# Editing a nanobody against a catabolite gene activator protein

The target is a catabolite gene activator protein from Bacteroidota: MKYDLLLEKISAQVKLSEEEKAFFLSRIQYKKIKRKQLYLQEGDVSRAITFVLSGCLKLYSIDRNGFEHILQFAPPGWWVGDMKSYIYQEPALLNIDAIYDSELAIIPKPELDDIYTRIPAFERFFRILAENAIAAYQQRLINNLSLPAKDRYSTFCELYPTLIMQLPQKMIASYIGVTPEFLSKMLKQQA

The starting binder is a nanobody: QLQLQESGPGLVKPSETLSLTCTVSGGPLISPNDFLSWIRQPPGKGLEWIGHIEYDGTTYYNPSLKNRVTISVDTSKNQFSLKLSSVTAADTAVYYCARVEGSWQPRLSRGQGTLVTVSS

Residues are numbered sequentially along each chain, not by an antibody scheme. All structures, and all judgments of whether an edit strengthens, weakens or preserves binding, are computed rather than measured.

## The site

The binder's CDR3 loop lies against target strands. Its Ser103 makes a backbone-to-backbone hydrogen bond with target Trp79, and its Trp104 rests in a hydrophobic patch formed by target Trp79, Val80, Met83, Leu129 and Ala133. Elsewhere, binder Phe35 touches target Pro161, and binder Arg110 forms a salt bridge with target Glu158.

Each candidate edits the running best, initially the starting binder.

## Val100→Phe and Gly102→Asp

If we introduce Val100→Phe and Gly102→Asp, we see looser predicted binding. In CDR3, Val100 originally contacts target Leu159, while Gly102 grazes target Trp78. The candidate has no reliable pose. Added bulk or charge may be responsible, but neither edit can be singled out.

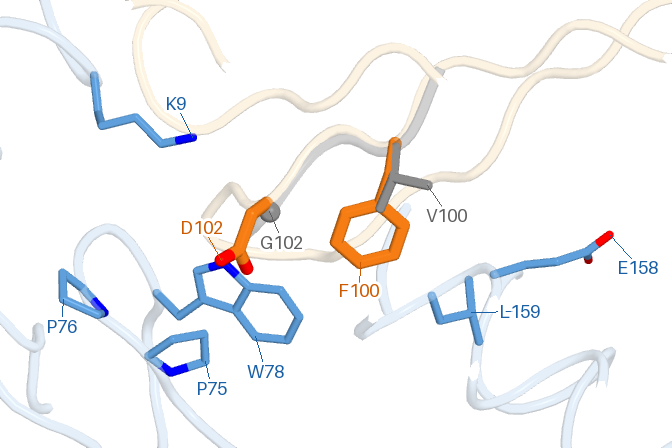
Val100→Phe and Gly102→Asp overlaid on the earlier pose, with old side chains gray, new ones orange, and target residues including Trp78 and Leu159 blue. In every panel, a dashed line is a polar contact in that particular model; some don't hold up in repeat predictions, and the text doesn't count them.

## Pro32→Asp and Asp34→Ile

For Pro32→Asp with Asp34→Ile, predicted binding is lower. In the starting CDR1, Pro32 only brushes target Lys9, and Asp34 has no consistent partner. The edited binder cannot be placed confidently, so contacts do not explain the loss.

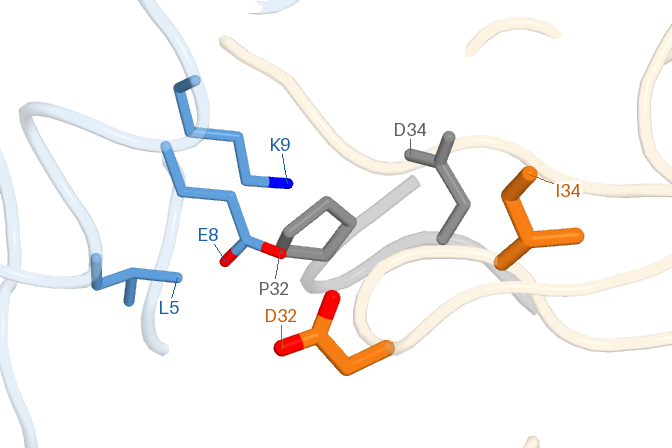
Pro32→Asp and Asp34→Ile near target Leu5, Glu8 and Lys9.

## Gly102→Glu

The Gly102→Glu candidate is predicted to underperform the running best. A long acidic side chain replaces the glycine beside target Trp78, and no dependable pose emerges. This position may need glycine's small size or flexibility.

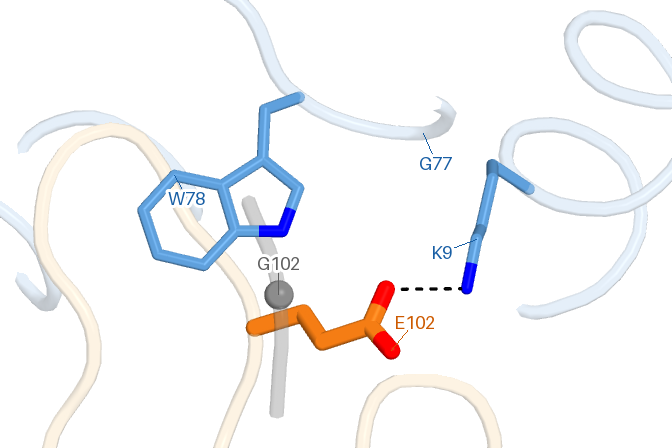
Gly102→Glu near target Lys9, Gly77 and Trp78.

## Ser103→Gly and Trp104→Phe

Within the binder, Ser103→Gly and Trp104→Phe increase predicted affinity. Both CDR3 positions keep their backbone hydrogen bonds, to target Trp79 and Gln72 respectively. The smaller Phe104 ring covers the same hydrophobic patch, apart from target Ala133. These contacts alone do not explain the gain. Both edits carry forward.

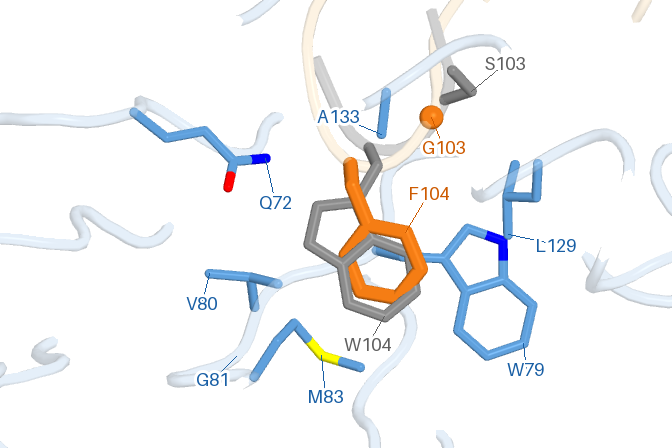
Ser103→Gly and Trp104→Phe with target Gln72, Trp79, Met83 and Leu129.

## His52→Phe and Arg107→Phe

If we introduce His52→Phe and Arg107→Phe, modelled binding tightens. In CDR2, Phe52 retains histidine's contact with target Pro161 and also reaches Thr162. In CDR3, Phe107 lies against target Asn132, as arginine does. A nonpolar ring may suit the surface around Pro161 better, although either edit could supply the gain. Both join the running best.

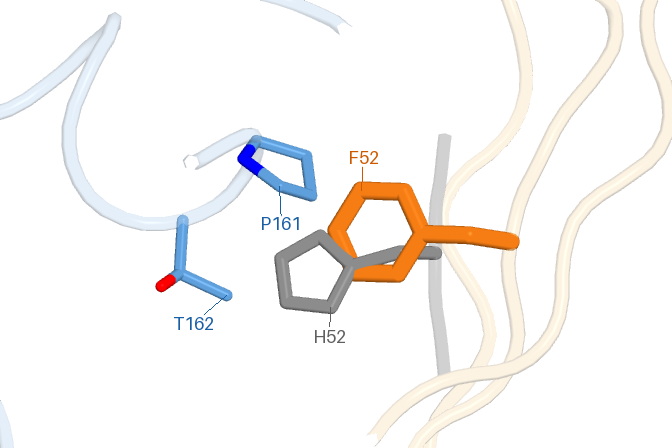
His52→Phe beside target Pro161 and Thr162.

## Asn33→Gly

For Asn33→Gly, predicted binding is much higher. Asn33 in CDR1 rests against target Pro76, whereas Gly33 makes a backbone hydrogen bond to target Trp78. Binder Gly102 also gains a backbone hydrogen bond to target Lys9. Removing the side chain plausibly lets both loops settle more closely. This edit carries forward.

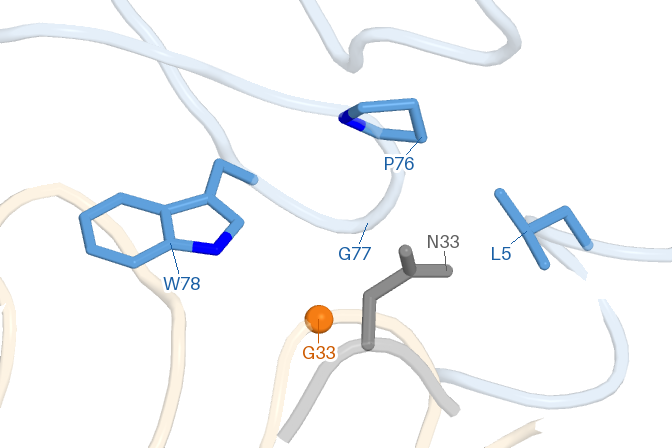
Asn33→Gly near target Pro76, Gly77 and Trp78.

## Gly103→Asp

Gly103→Asp is predicted to fall short of the running best. Aspartate keeps the backbone bond to target Trp79, adds packing against Trp79 and Leu129, and forms a salt bridge with target Lys9. However, binder Asp34 loses its own bridge to that lysine. The new charge pair appears merely to replace an existing one.

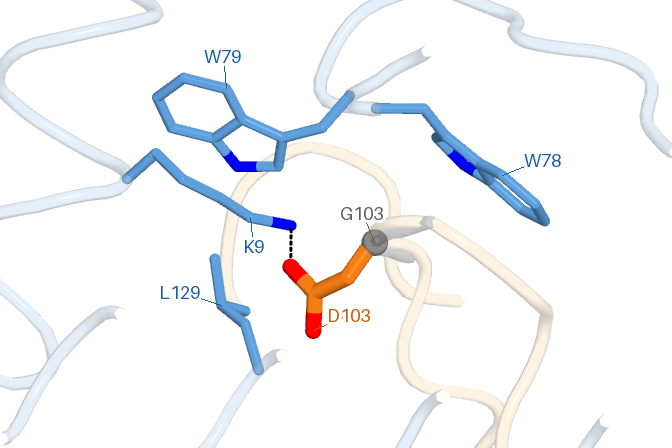
Gly103→Asp with target Lys9, Trp79 and Leu129.

## Gly103→Ser

The Gly103→Ser reversal decreases computed affinity. Serine preserves the bond to target Trp79, adds a backbone hydrogen bond to target Gln72 and touches Leu129, but binder Gln105 loses contact with target Ala136. Since serine and aspartate both fare worse, glycine itself seems useful here, perhaps because a side chain shifts the loop.

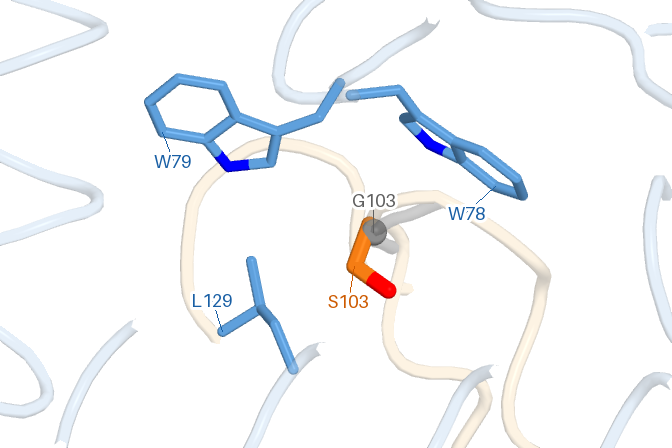
Gly103→Ser with target Trp78, Trp79 and Leu129.

## Tyr60→Ser

If we introduce Tyr60→Ser, predicted binding holds about steady. The CDR2 tyrosine leans on target Met165, while the shorter serine makes no lasting contact. That packing apparently contributes little. The running best keeps Tyr60.

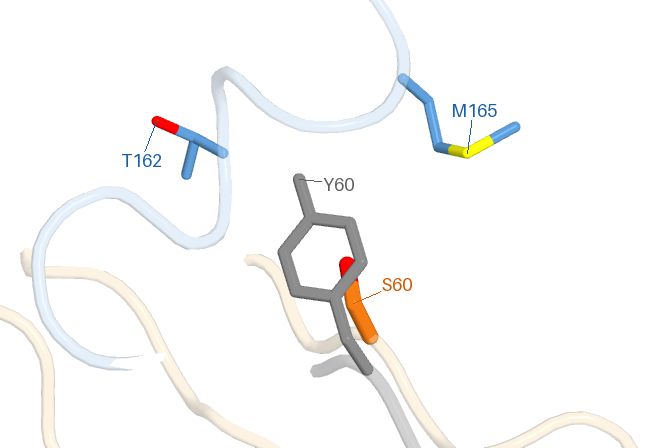
Tyr60→Ser near target Thr162 and Met165.

## Pro32→Leu and Tyr60→Met

For Pro32→Leu with Tyr60→Met, modelled binding is far lower. Met60 still touches target Met165. In the running best, Pro32 nestles against target Leu5, Glu8 and Lys9, with a backbone hydrogen bond to Lys9; leucine keeps only Leu5 and Glu8. Binder Gly33 also loses its bond to target Trp78, and binder Tyr55 lets go of target Glu8.

New framework contacts with target Ser154 and Ile164 do not compensate. Proline's rigid ring may organize CDR1, though its edit is not tested alone.

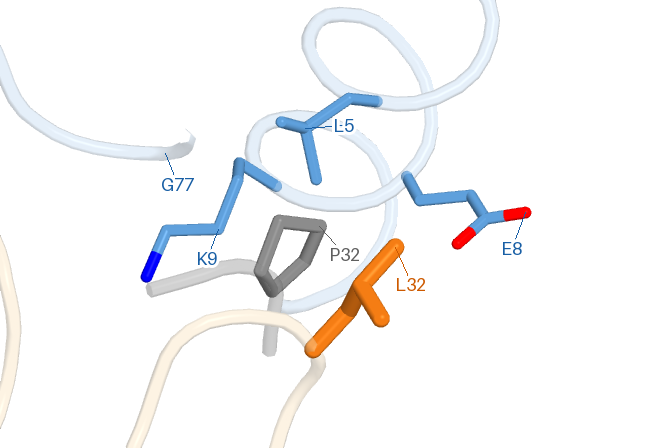
Pro32→Leu beside target Leu5, Glu8 and Lys9.

## Tyr60→Asp and Gly103→Asp

Together, Tyr60→Asp and Gly103→Asp are predicted to trail the running best by a wide margin. Asp103 again takes target Lys9 from binder Asp34. Binder position 60 loses target Met165, and binder Gln105 loses target Ala136. The drop exceeds that of Gly103→Asp alone, suggesting that an acid at position 60 adds a cost in this combination.

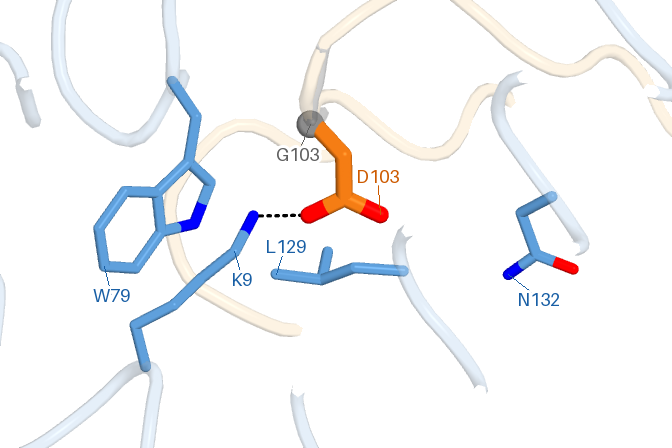
Gly103→Asp with target Lys9, Trp79, Leu129 and Asn132.

## Tyr60→Pro

Within the binder, Tyr60→Pro leaves expected affinity essentially unchanged. Like serine, proline gives up the contact with target Met165, reinforcing the inference that it is dispensable. The running best stays as it is.

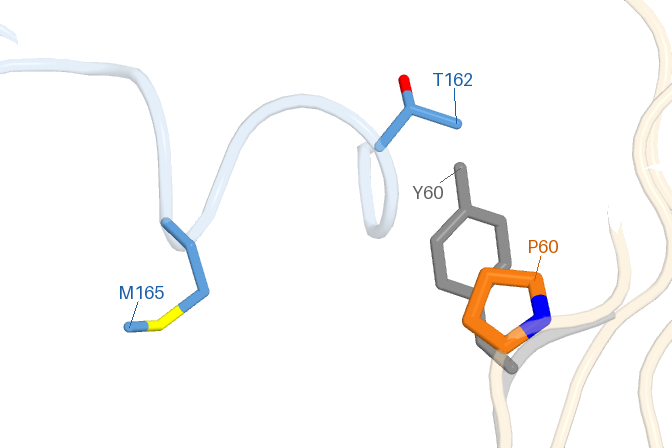
Tyr60→Pro near target Thr162 and Met165.

## Ser31→Trp and Pro106→Ser

If we introduce Ser31→Trp and Pro106→Ser, we see much looser predicted binding. In CDR1, position 31 trades a hydrogen bond to target Lys9 for packing against Ala12, and binder Pro32 loses target Leu5 and Lys9. In CDR3, Ser106 retains proline's contacts with target Trp78, Leu159 and Tyr160, adding a hydrogen bond to the Leu159 backbone. Disturbing CDR1 may outweigh the new contacts, but losing proline's rigidity could also matter.

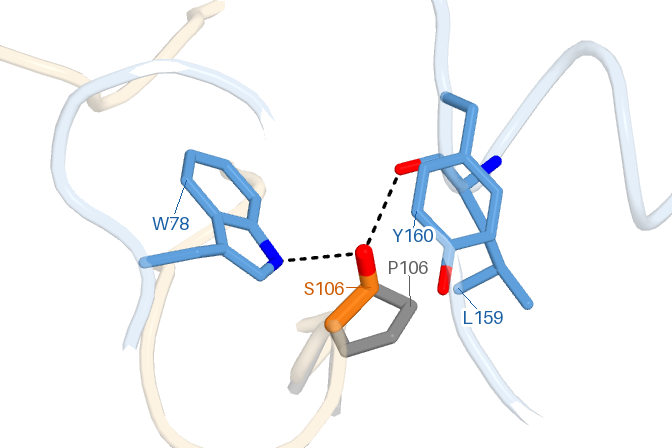
Pro106→Ser among target Trp78, Leu159 and Tyr160.

## Phe52→His and Pro106→Leu

For Phe52→His with Pro106→Leu, computed binding is far lower. Beforehand, Phe52 covers target Pro161, Thr162 and Met165, and Pro106 sits among target Trp78, Leu159 and Tyr160. Afterward, there is no trustworthy pose. Histidine may weaken nonpolar packing, leucine may fit poorly, or both.

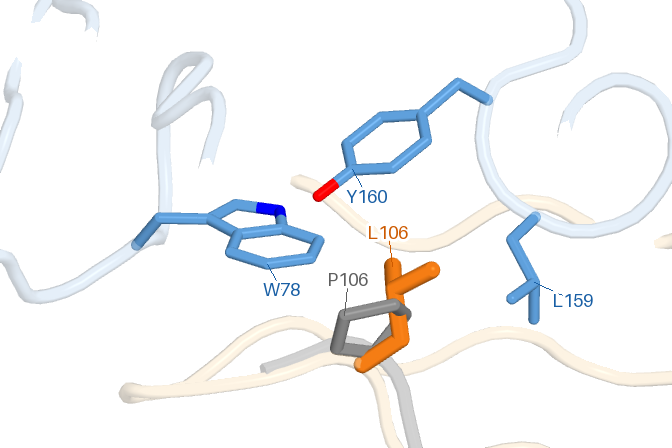
Pro106→Leu with target Trp78, Leu159 and Tyr160.

## Ser31→Ile and Gly102→Ile

Ser31→Ile with Gly102→Ile is predicted to underperform the running best substantially. Ile31 touches target Ala12 but loses serine's hydrogen bond to Lys9. Ile102 keeps its backbone bond to target Lys9 and adds packing against Gly77 and Trp78. Meanwhile, binder Gly33 and Tyr55 lose their hydrogen bonds to target Trp78 and Glu8. The added bulk may displace neighboring loops.

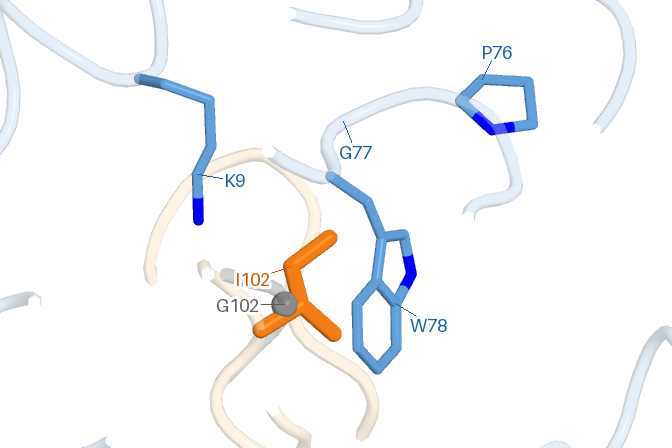
Gly102→Ile near target Lys9, Gly77 and Trp78.

## The final design

The overall best design is: QLQLQESGPGLVKPSETLSLTCTVSGGPLISPGDFLSWIRQPPGKGLEWIGFIEYDGTTYYNPSLKNRVTISVDTSKNQFSLKLSSVTAADTAVYYCARVEGGFQPFLSRGQGTLVTVSS

It carries Asn33→Gly, His52→Phe, Ser103→Gly, Trp104→Phe and Arg107→Phe. Its interface is confidently modelled, and its predicted binding is far better than the starting binder's.

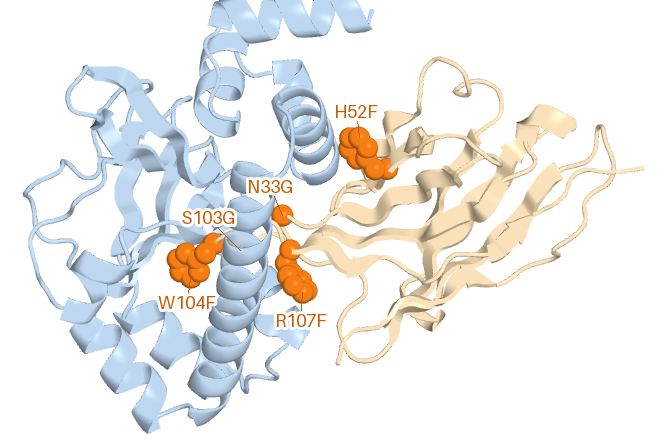
The final complex, with the target pale blue, the binder pale orange and side chains that differ from the start as orange spheres.

## What this target wants

The predictions favor glycine at binder positions 33, 102 and 103, whose backbones bond to target Trp78, Lys9 and Trp79 respectively. Around target Lys9, they favor keeping the binder's small polar Ser31, rigid Pro32 and acidic Asp34, although these are edited only in pairs.

Rings supply much of the favored packing: binder Phe104 in the hydrophobic patch, Phe52 against target Pro161, Phe107 against target Asn132, and Pro106 beside target Trp78 and Tyr160. Their individual contributions remain unresolved. Binder Gln105 and Arg110 provide polar contacts that go untested, while position 60 tolerates serine or proline.

The predictions discourage adding side chains at those glycines, competing with binder Asp34 for target Lys9, and gaining local contacts at the expense of the hydrogen bonds that hold neighboring loops against the target.